# A nanobody against pyridoxamine 5'-phosphate oxidase

The target is pyridoxamine 5'-phosphate oxidase: MMRDAEKTIGNLIDKQGVSYIASISEDGFPNIKAMLPPRKRIGIKEFYFTTNTSSMRAAQYRKNPNASIYFCDKRFFRGVMLVGSMEVLEDSENKEMIWREGDTMYYPLGVTDPDYCVLKFVATSGRYYSNFKSETFEIN

The starting nanobody, numbered sequentially rather than by an antibody scheme: DVQLQASGGGSVQAGGSLRLSCVASQNISRFKVLGWYRQVPGSQRERVALITKVITNYAGSVEGRFTISRDNAKNSIYLQMNNLKPEDSAVYYCRAATKTTYWGQGTQVTVSS

Predicted starting complex, target first:
Amino acid sequence: MMRDAEKTIGNLIDKQGVSYIASISEDGFPNIKAMLPPRKRIGIKEFYFTTNTSSMRAAQYRKNPNASIYFCDKRFFRGVMLVGSMEVLEDSENKEMIWREGDTMYYPLGVTDPDYCVLKFVATSGRYYSNFKSETFEIN
Amino acid sequence: DVQLQASGGGSVQAGGSLRLSCVASQNISRFKVLGWYRQVPGSQRERVALITKVITNYAGSVEGRFTISRDNAKNSIYLQMNNLKPEDSAVYYCRAATKTTYWGQGTQVTVSS
Repeated sequence: MMRDAEKTIGNLIDKQGVSYIASISEDGFPNIKAMLPPRKRIGIKEFYFTTNTSSMRAAQYRKNPNASIYFCDKRFFRGVMLVGSMEVLEDSENKEMIWREGDTMYYPLGVTDPDYCVLKFVATSGRYYSNFKSETFEIN
Repeated sequence: DVQLQASGGGSVQAGGSLRLSCVASQNISRFKVLGWYRQVPGSQRERVALITKVITNYAGSVEGRFTISRDNAKNSIYLQMNNLKPEDSAVYYCRAATKTTYWGQGTQVTVSS
């Protein structure tokens, strides 16, 4: 749970080509979906993702913001789960902030594409898994 | 230049199924995003499904009923549409994209109640 662990976790996250996000369905079951990597993070506290406004995941987070995200090192049983809340943001400021050239391959109408929105994840805790061991930590 | 030829549309009663096909003039493995969109007159095209190397995603209105797939050997993209509803009636367009987007010409799907 120290500064070295945050750097290690941040480095692990930066190297993954996919993120996994978890949401709660209307009937209370966890749903998990593979996502593109975060477009921006602030430490291991805040994470910003692009997604489709019309997706089932966006709808679920609007009803229940409780979320977790997971990053996996494909070489071994190494990974990190972060627990927190997910906010669906549709304002131009957040959409412009993480927009990148080439994103029209995902959102054909550009940065103002109505089917483009931002997921902002704010972590409060996490669990790191390595070498058949795990450690829970708090994020303030 | 890339050409996409969509086919497989038609008329079907509610509850029925259709399978759309889209054949590309080039190897589809070169594209980062492949997908299907649909449009009713007077509206913008909306995403139905897309597939990349690592993810698939669906519009919430079709999830569980539609399945996107690809066959690289046949340079083809498919959309299996099950349990069709009248609100699924539209012109369906396949799409292939890198930094440049290519669209198929569309295929009409009509679902009667």

All structures and binding outcomes here are computer predictions, not measurements.

## I55A

I55A, in CDR2, gives a poorer predicted binder than the starting design. Neither version settles into a reliable pose, so contacts cannot explain the difference. The starting design remains the parent.

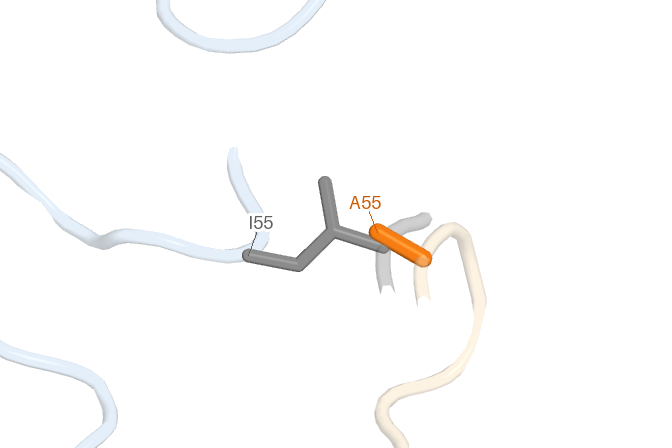
I55A, with the old binder overlaid on the new pose and no target residue near enough to draw; close-ups show old side chains in gray, new ones in orange and target residues in blue. Dashes in these pictures mark polar contacts in a single prediction; the discussion ignores those that don't recur across predictions.

## V54I and N57D

With V54I and N57D in CDR2, the variant ranks far better and becomes the parent. A defined pose emerges: binder Ile54 packs against Val18 in a target loop, while binder Asp57 forms a salt bridge with Arg57 in a target helix. Added hydrophobic surface and a complementary charge could both help, but their contributions cannot be separated.

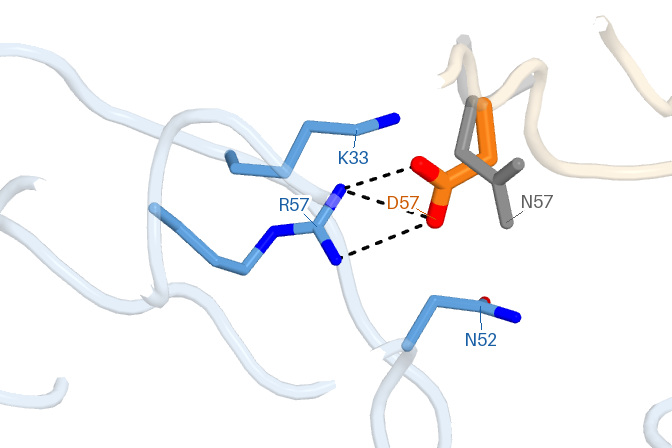
N57D, with target Lys33, Asn52 and Arg57.

## K32P and A97V

K32P in CDR1 with A97V in CDR3 is predicted to bind far worse, and both are dropped. The parent's Lys32 and Ala97 rest against the target's helical Met105, whereas the variant has no dependable pose. Proline may distort CDR1, or valine may crowd the methionine.

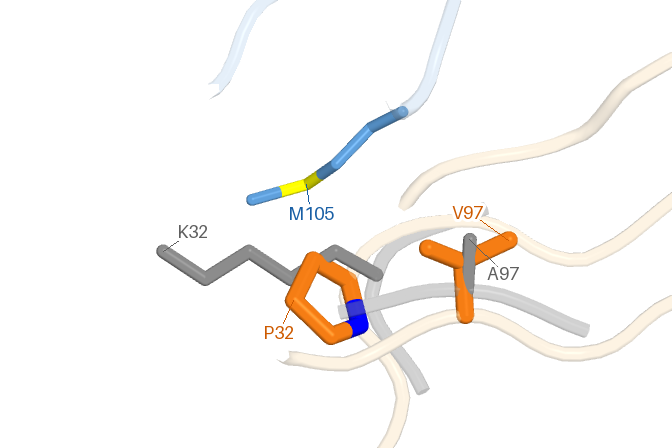
A97V and K32P, with target Met105.

## I54N and A59Q

The CDR2 pair I54N and A59Q ranks far worse, so the parent stays. Binder Asn54 still meets target Val18, and Gln59, like alanine, only grazes target Ser54. Binder Asp57 gains packing and a salt bridge with target Lys33, but Ala97 loses target Met105. A polar amide may suit Val18 poorly, and the extra salt bridge evidently does not offset the losses.

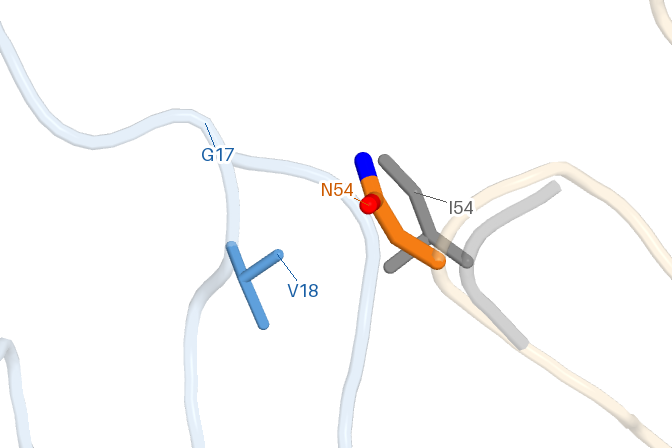
I54N, with target Gly17 and Val18.

## V33I

V33I, in CDR1, makes a much poorer predicted binder and is discarded. Isoleucine packs against target Met105 and Tyr106 as valine does, yet binder Ala97 loses its contact with Met105. The fit here seems tight enough that one extra carbon disturbs neighbouring packing.

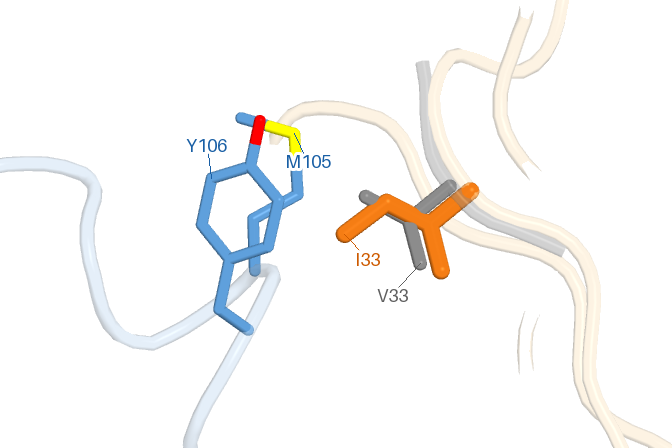
V33I, with target Met105 and Tyr106.

## I54D and Y58M

Combining I54D and Y58M in CDR2 ranks worse, leaving the parent unchanged. Binder Asp54 hardly reaches target Val18, which isoleucine packs against, and residue 58 only brushes target Ser55 as either tyrosine or methionine. A short, charged side chain is a poor partner for valine, though losing the tyrosine may also contribute.

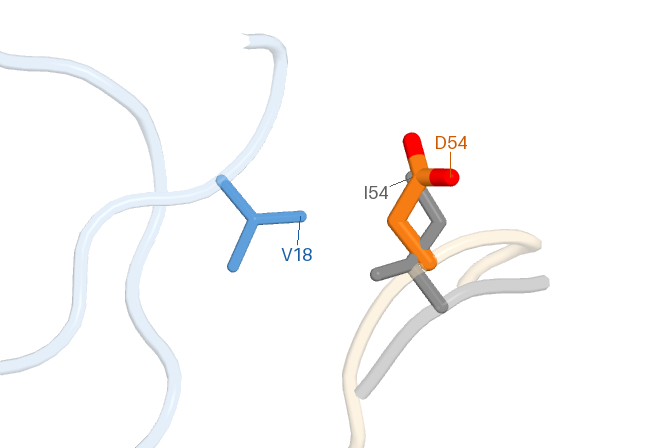
I54D, with target Val18.

## D57W

The CDR2 substitution D57W is predicted to bind far worse and is not kept. The parent's Asp57 pairs with target Arg57; with tryptophan, no reliable pose remains. A bulky, neutral ring cannot replace that salt bridge and probably fits badly in this polar region.

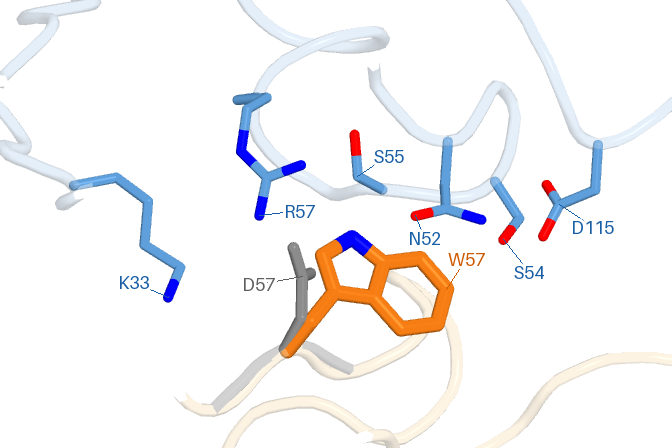
D57W overlaid on the parent's pose, with target Lys33, Asn52, Ser54, Ser55, Arg57 and Asp115.

## A59R

A59R, in CDR2, yields a better predicted binder and becomes the parent. Alanine scarcely reaches Ser54 in a target loop, whereas the longer arginine packs against it. The binder's framework Arg47 gives up its hydrogen bond to that serine, so the added reach appears to be worth more than the lost bond.

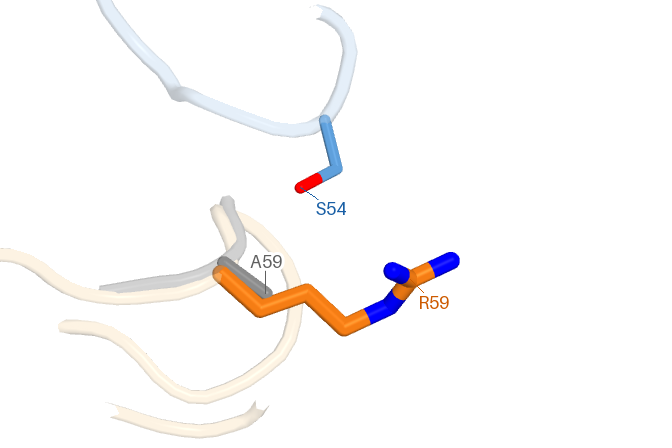
A59R, with target Ser54.

## V33L and T56L

V33L in CDR1 with T56L in CDR2 ranks worse, and neither is retained. Binder Leu33 keeps the packing on target Met105 and Tyr106, and Leu56 keeps the backbone hydrogen bond to target Lys33.

Elsewhere, binder Arg47 regains its bond to target Ser54. However, binder Tyr37 loses target Pro108, Ile55 loses target Ala34, and Arg95 loses its hydrogen bond to the target's Thr104 backbone. Such scattered losses suggest that one or both larger side chains shift how the nanobody sits.

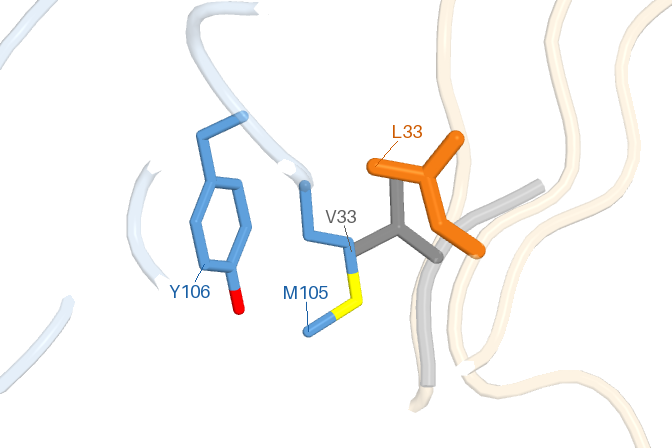
V33L, with target Met105 and Tyr106.

## T52Y, T98S and T100S

The variant carrying T52Y in CDR2, plus T98S and T100S in CDR3, is predicted to bind better, and all three carry forward. Binder Thr52 only skims target Tyr106, but Tyr52 packs against both Tyr106 and Leu36. The CDR3 positions stay peripheral, with 98 grazing target Met105 and 100 making no lasting contact.

Binder Arg47 gains hydrogen bonds to target Asn52 and Ser54, and Lys53 gains one to the target's Gly17 backbone, while Asp57 loses its salt bridge with target Arg57. An aromatic ring spanning two hydrophobic side chains is the likeliest benefit, though it is not tested alone.

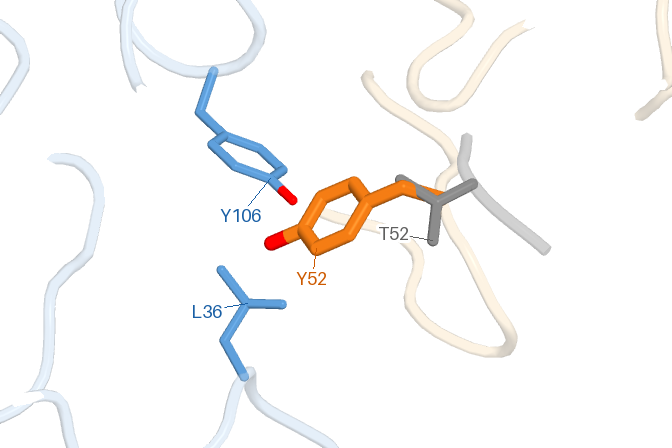
T52Y, with target Leu36 and Tyr106.

## Y52I and R59A

Y52I and R59A, both in CDR2, produce a poorer predicted binder, so the parent stands. Binder Ile52 holds target Tyr106 but misses Leu36, and Ala59 retreats to a glancing contact with target Ser54. Binder Arg47, Lys53 and Asp57 also lose polar links to target Asn52, Gly17 and Lys33, respectively. Both shorter side chains plausibly cost reach.

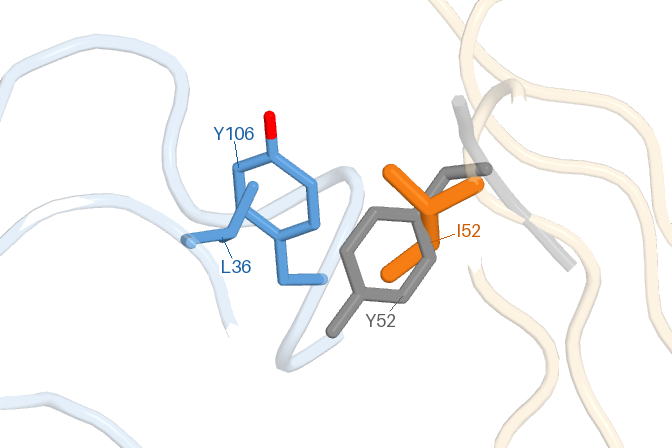
Y52I, with target Leu36 and Tyr106.

## Y58Q

Y58Q, in CDR2, ranks far worse and is set aside. The parent's Tyr58 makes only marginal contact with target Ser55, yet the variant has no trustworthy pose. That contact does not explain so large a loss; perhaps the ring supports the shape of CDR2.

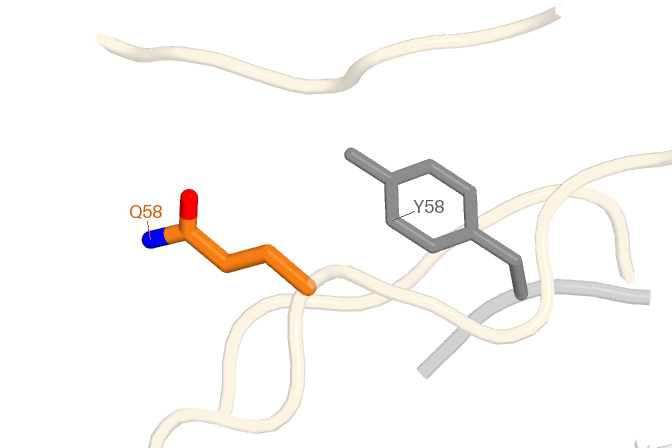
Y58Q overlaid on the parent's pose, with no target residue near enough to draw.

## Y52T and I54V

Returning two CDR2 positions to their starting residues, Y52T and I54V, is predicted to bind worse, and the parent is kept. Binder Val54 still packs on target Val18, but Thr52 loses target Leu36 and hardly meets Tyr106. The same polar links from binder Arg47, Lys53 and Asp57 vanish as in the Y52I variant. Both variants remove Tyr52, suggesting that its ring helps position the surrounding residues.

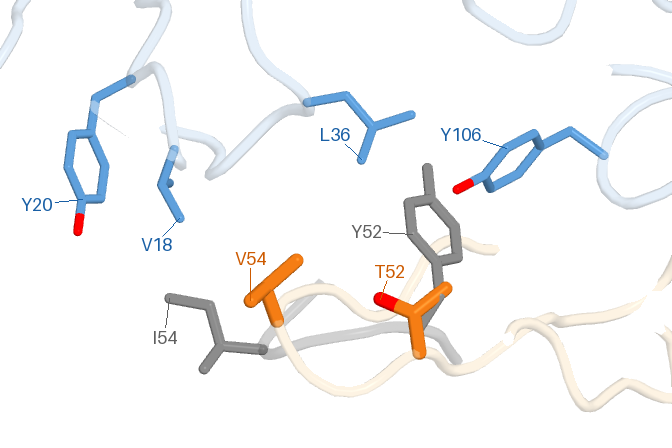
I54V and Y52T, with target Val18, Tyr20, Leu36 and Tyr106.

## K99Y

K99Y, in CDR3, ranks about level with the parent and is not adopted. Neither lysine nor tyrosine makes a persistent target contact, which probably explains why exchanging a charge for a ring matters so little.

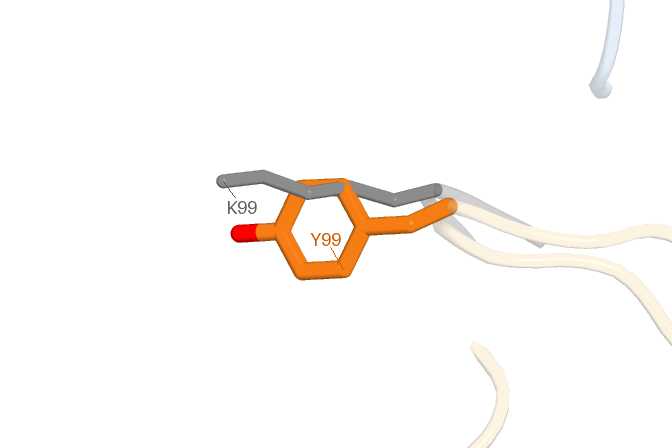
K99Y, with no target residue near enough to draw.

## V33T and L50P

V33T in CDR1 with L50P in CDR2 is a far poorer predicted binder, and both are dropped. Binder Thr33 preserves the packing on target Met105 and Tyr106 and adds a hydrogen bond to the Met105 backbone. Position 50 trades a faint contact with target Tyr106 for one with Asn52.

Binder Arg47 leaves target Asn52 and Ser54 for Tyr107 and the Tyr106 backbone, and Asp57 gains packing on target Lys33. Proline may strain the start of CDR2, or a hydroxyl may be unwelcome in the hydrophobic patch.

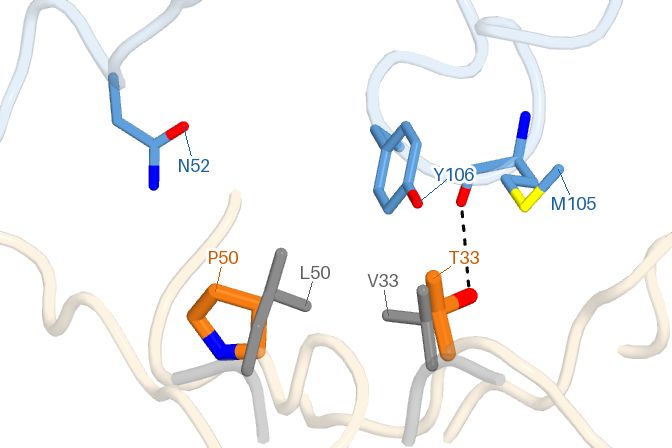
V33T and L50P, with target Asn52, Met105 and Tyr106.

## K53Y and T101A

With K53Y in CDR2 and T101A in CDR3, the variant ranks better and replaces the parent. Binder residue 53 exchanges its hydrogen bond to the target's Gly17 backbone for packing against Val18. Residue 101 has no stable target contact either way, making the tyrosine's hydrophobic surface the likelier, though unproven, cause.

Binder Leu50 now packs on target Tyr106, and the Tyr58 backbone bonds to target Asn52. Binder Arg47 swaps its hydrogen bonds with target Asn52 and Ser54 for one to the Tyr106 backbone, and Arg95 loses packing on target Met105.

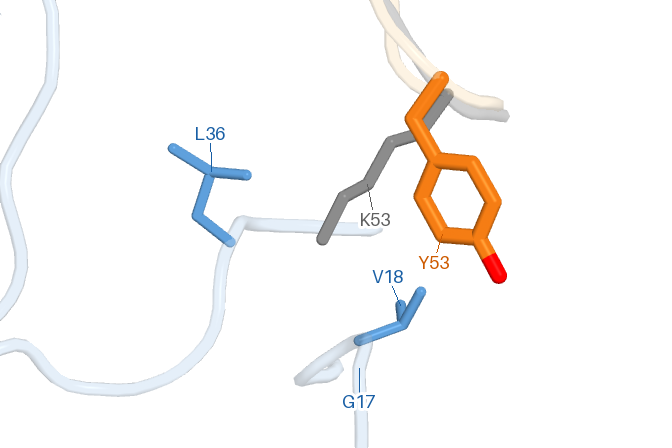
K53Y, with target Gly17, Val18 and Leu36.

## What the predictions favor

This last variant is the best overall, with a confidently modelled interface and far better predicted binding than the start. It carries T52Y, K53Y, V54I, N57D, A59R, T98S, T100S and T101A.

Final sequence: DVQLQASGGGSVQAGGSLRLSCVASQNISRFKVLGWYRQVPGSQRERVALIYYIITDYRGSVEGRFTISRDNAKNSIYLQMNNLKPEDSAVYYCRAASKSAYWGQGTQVTVSS

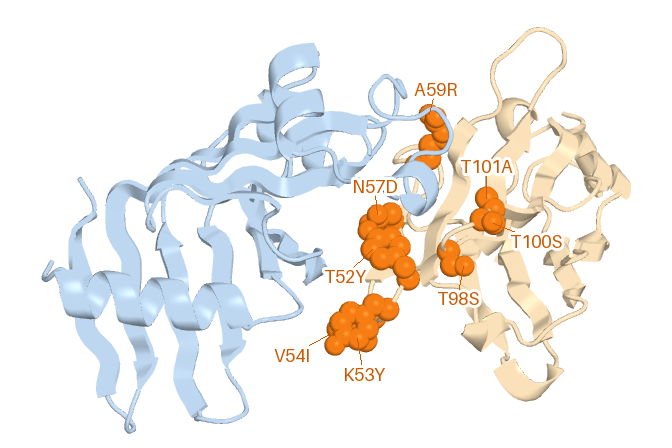
The final complex, with the target pale blue, the binder pale orange and side chains that differ from the start as orange spheres.

CDR2 carries much of the interface. The predictions favor aromatic rings at binder positions 52 and 53 and hydrophobic side chains at 54 and 55, together covering target Val18, Ala34, Met35, Leu36 and Tyr106. Next along, they favor aspartate at 57, finally paired with target Lys33, tyrosine at 58, and a long arginine at 59 that reaches target Ser54.

Around target Met105 and Tyr106, the preference is for close packing from binder Lys32, Leu50 and the compact Val33 and Ala97. Binder Tyr37, Arg95 and Trp103 cover target Pro108, while Arg47 forms a salt bridge with target Asp115, although these four are never varied. Binder positions 98 to 101 appear to contribute little directly.

The predictions argue against enlarging binder Val33, putting a bulky ring at 57 or replacing Tyr58 with glutamine. On the weaker evidence of paired substitutions, they also disfavor shrinking Tyr52, polar residues at 54, and proline at 32 or 50.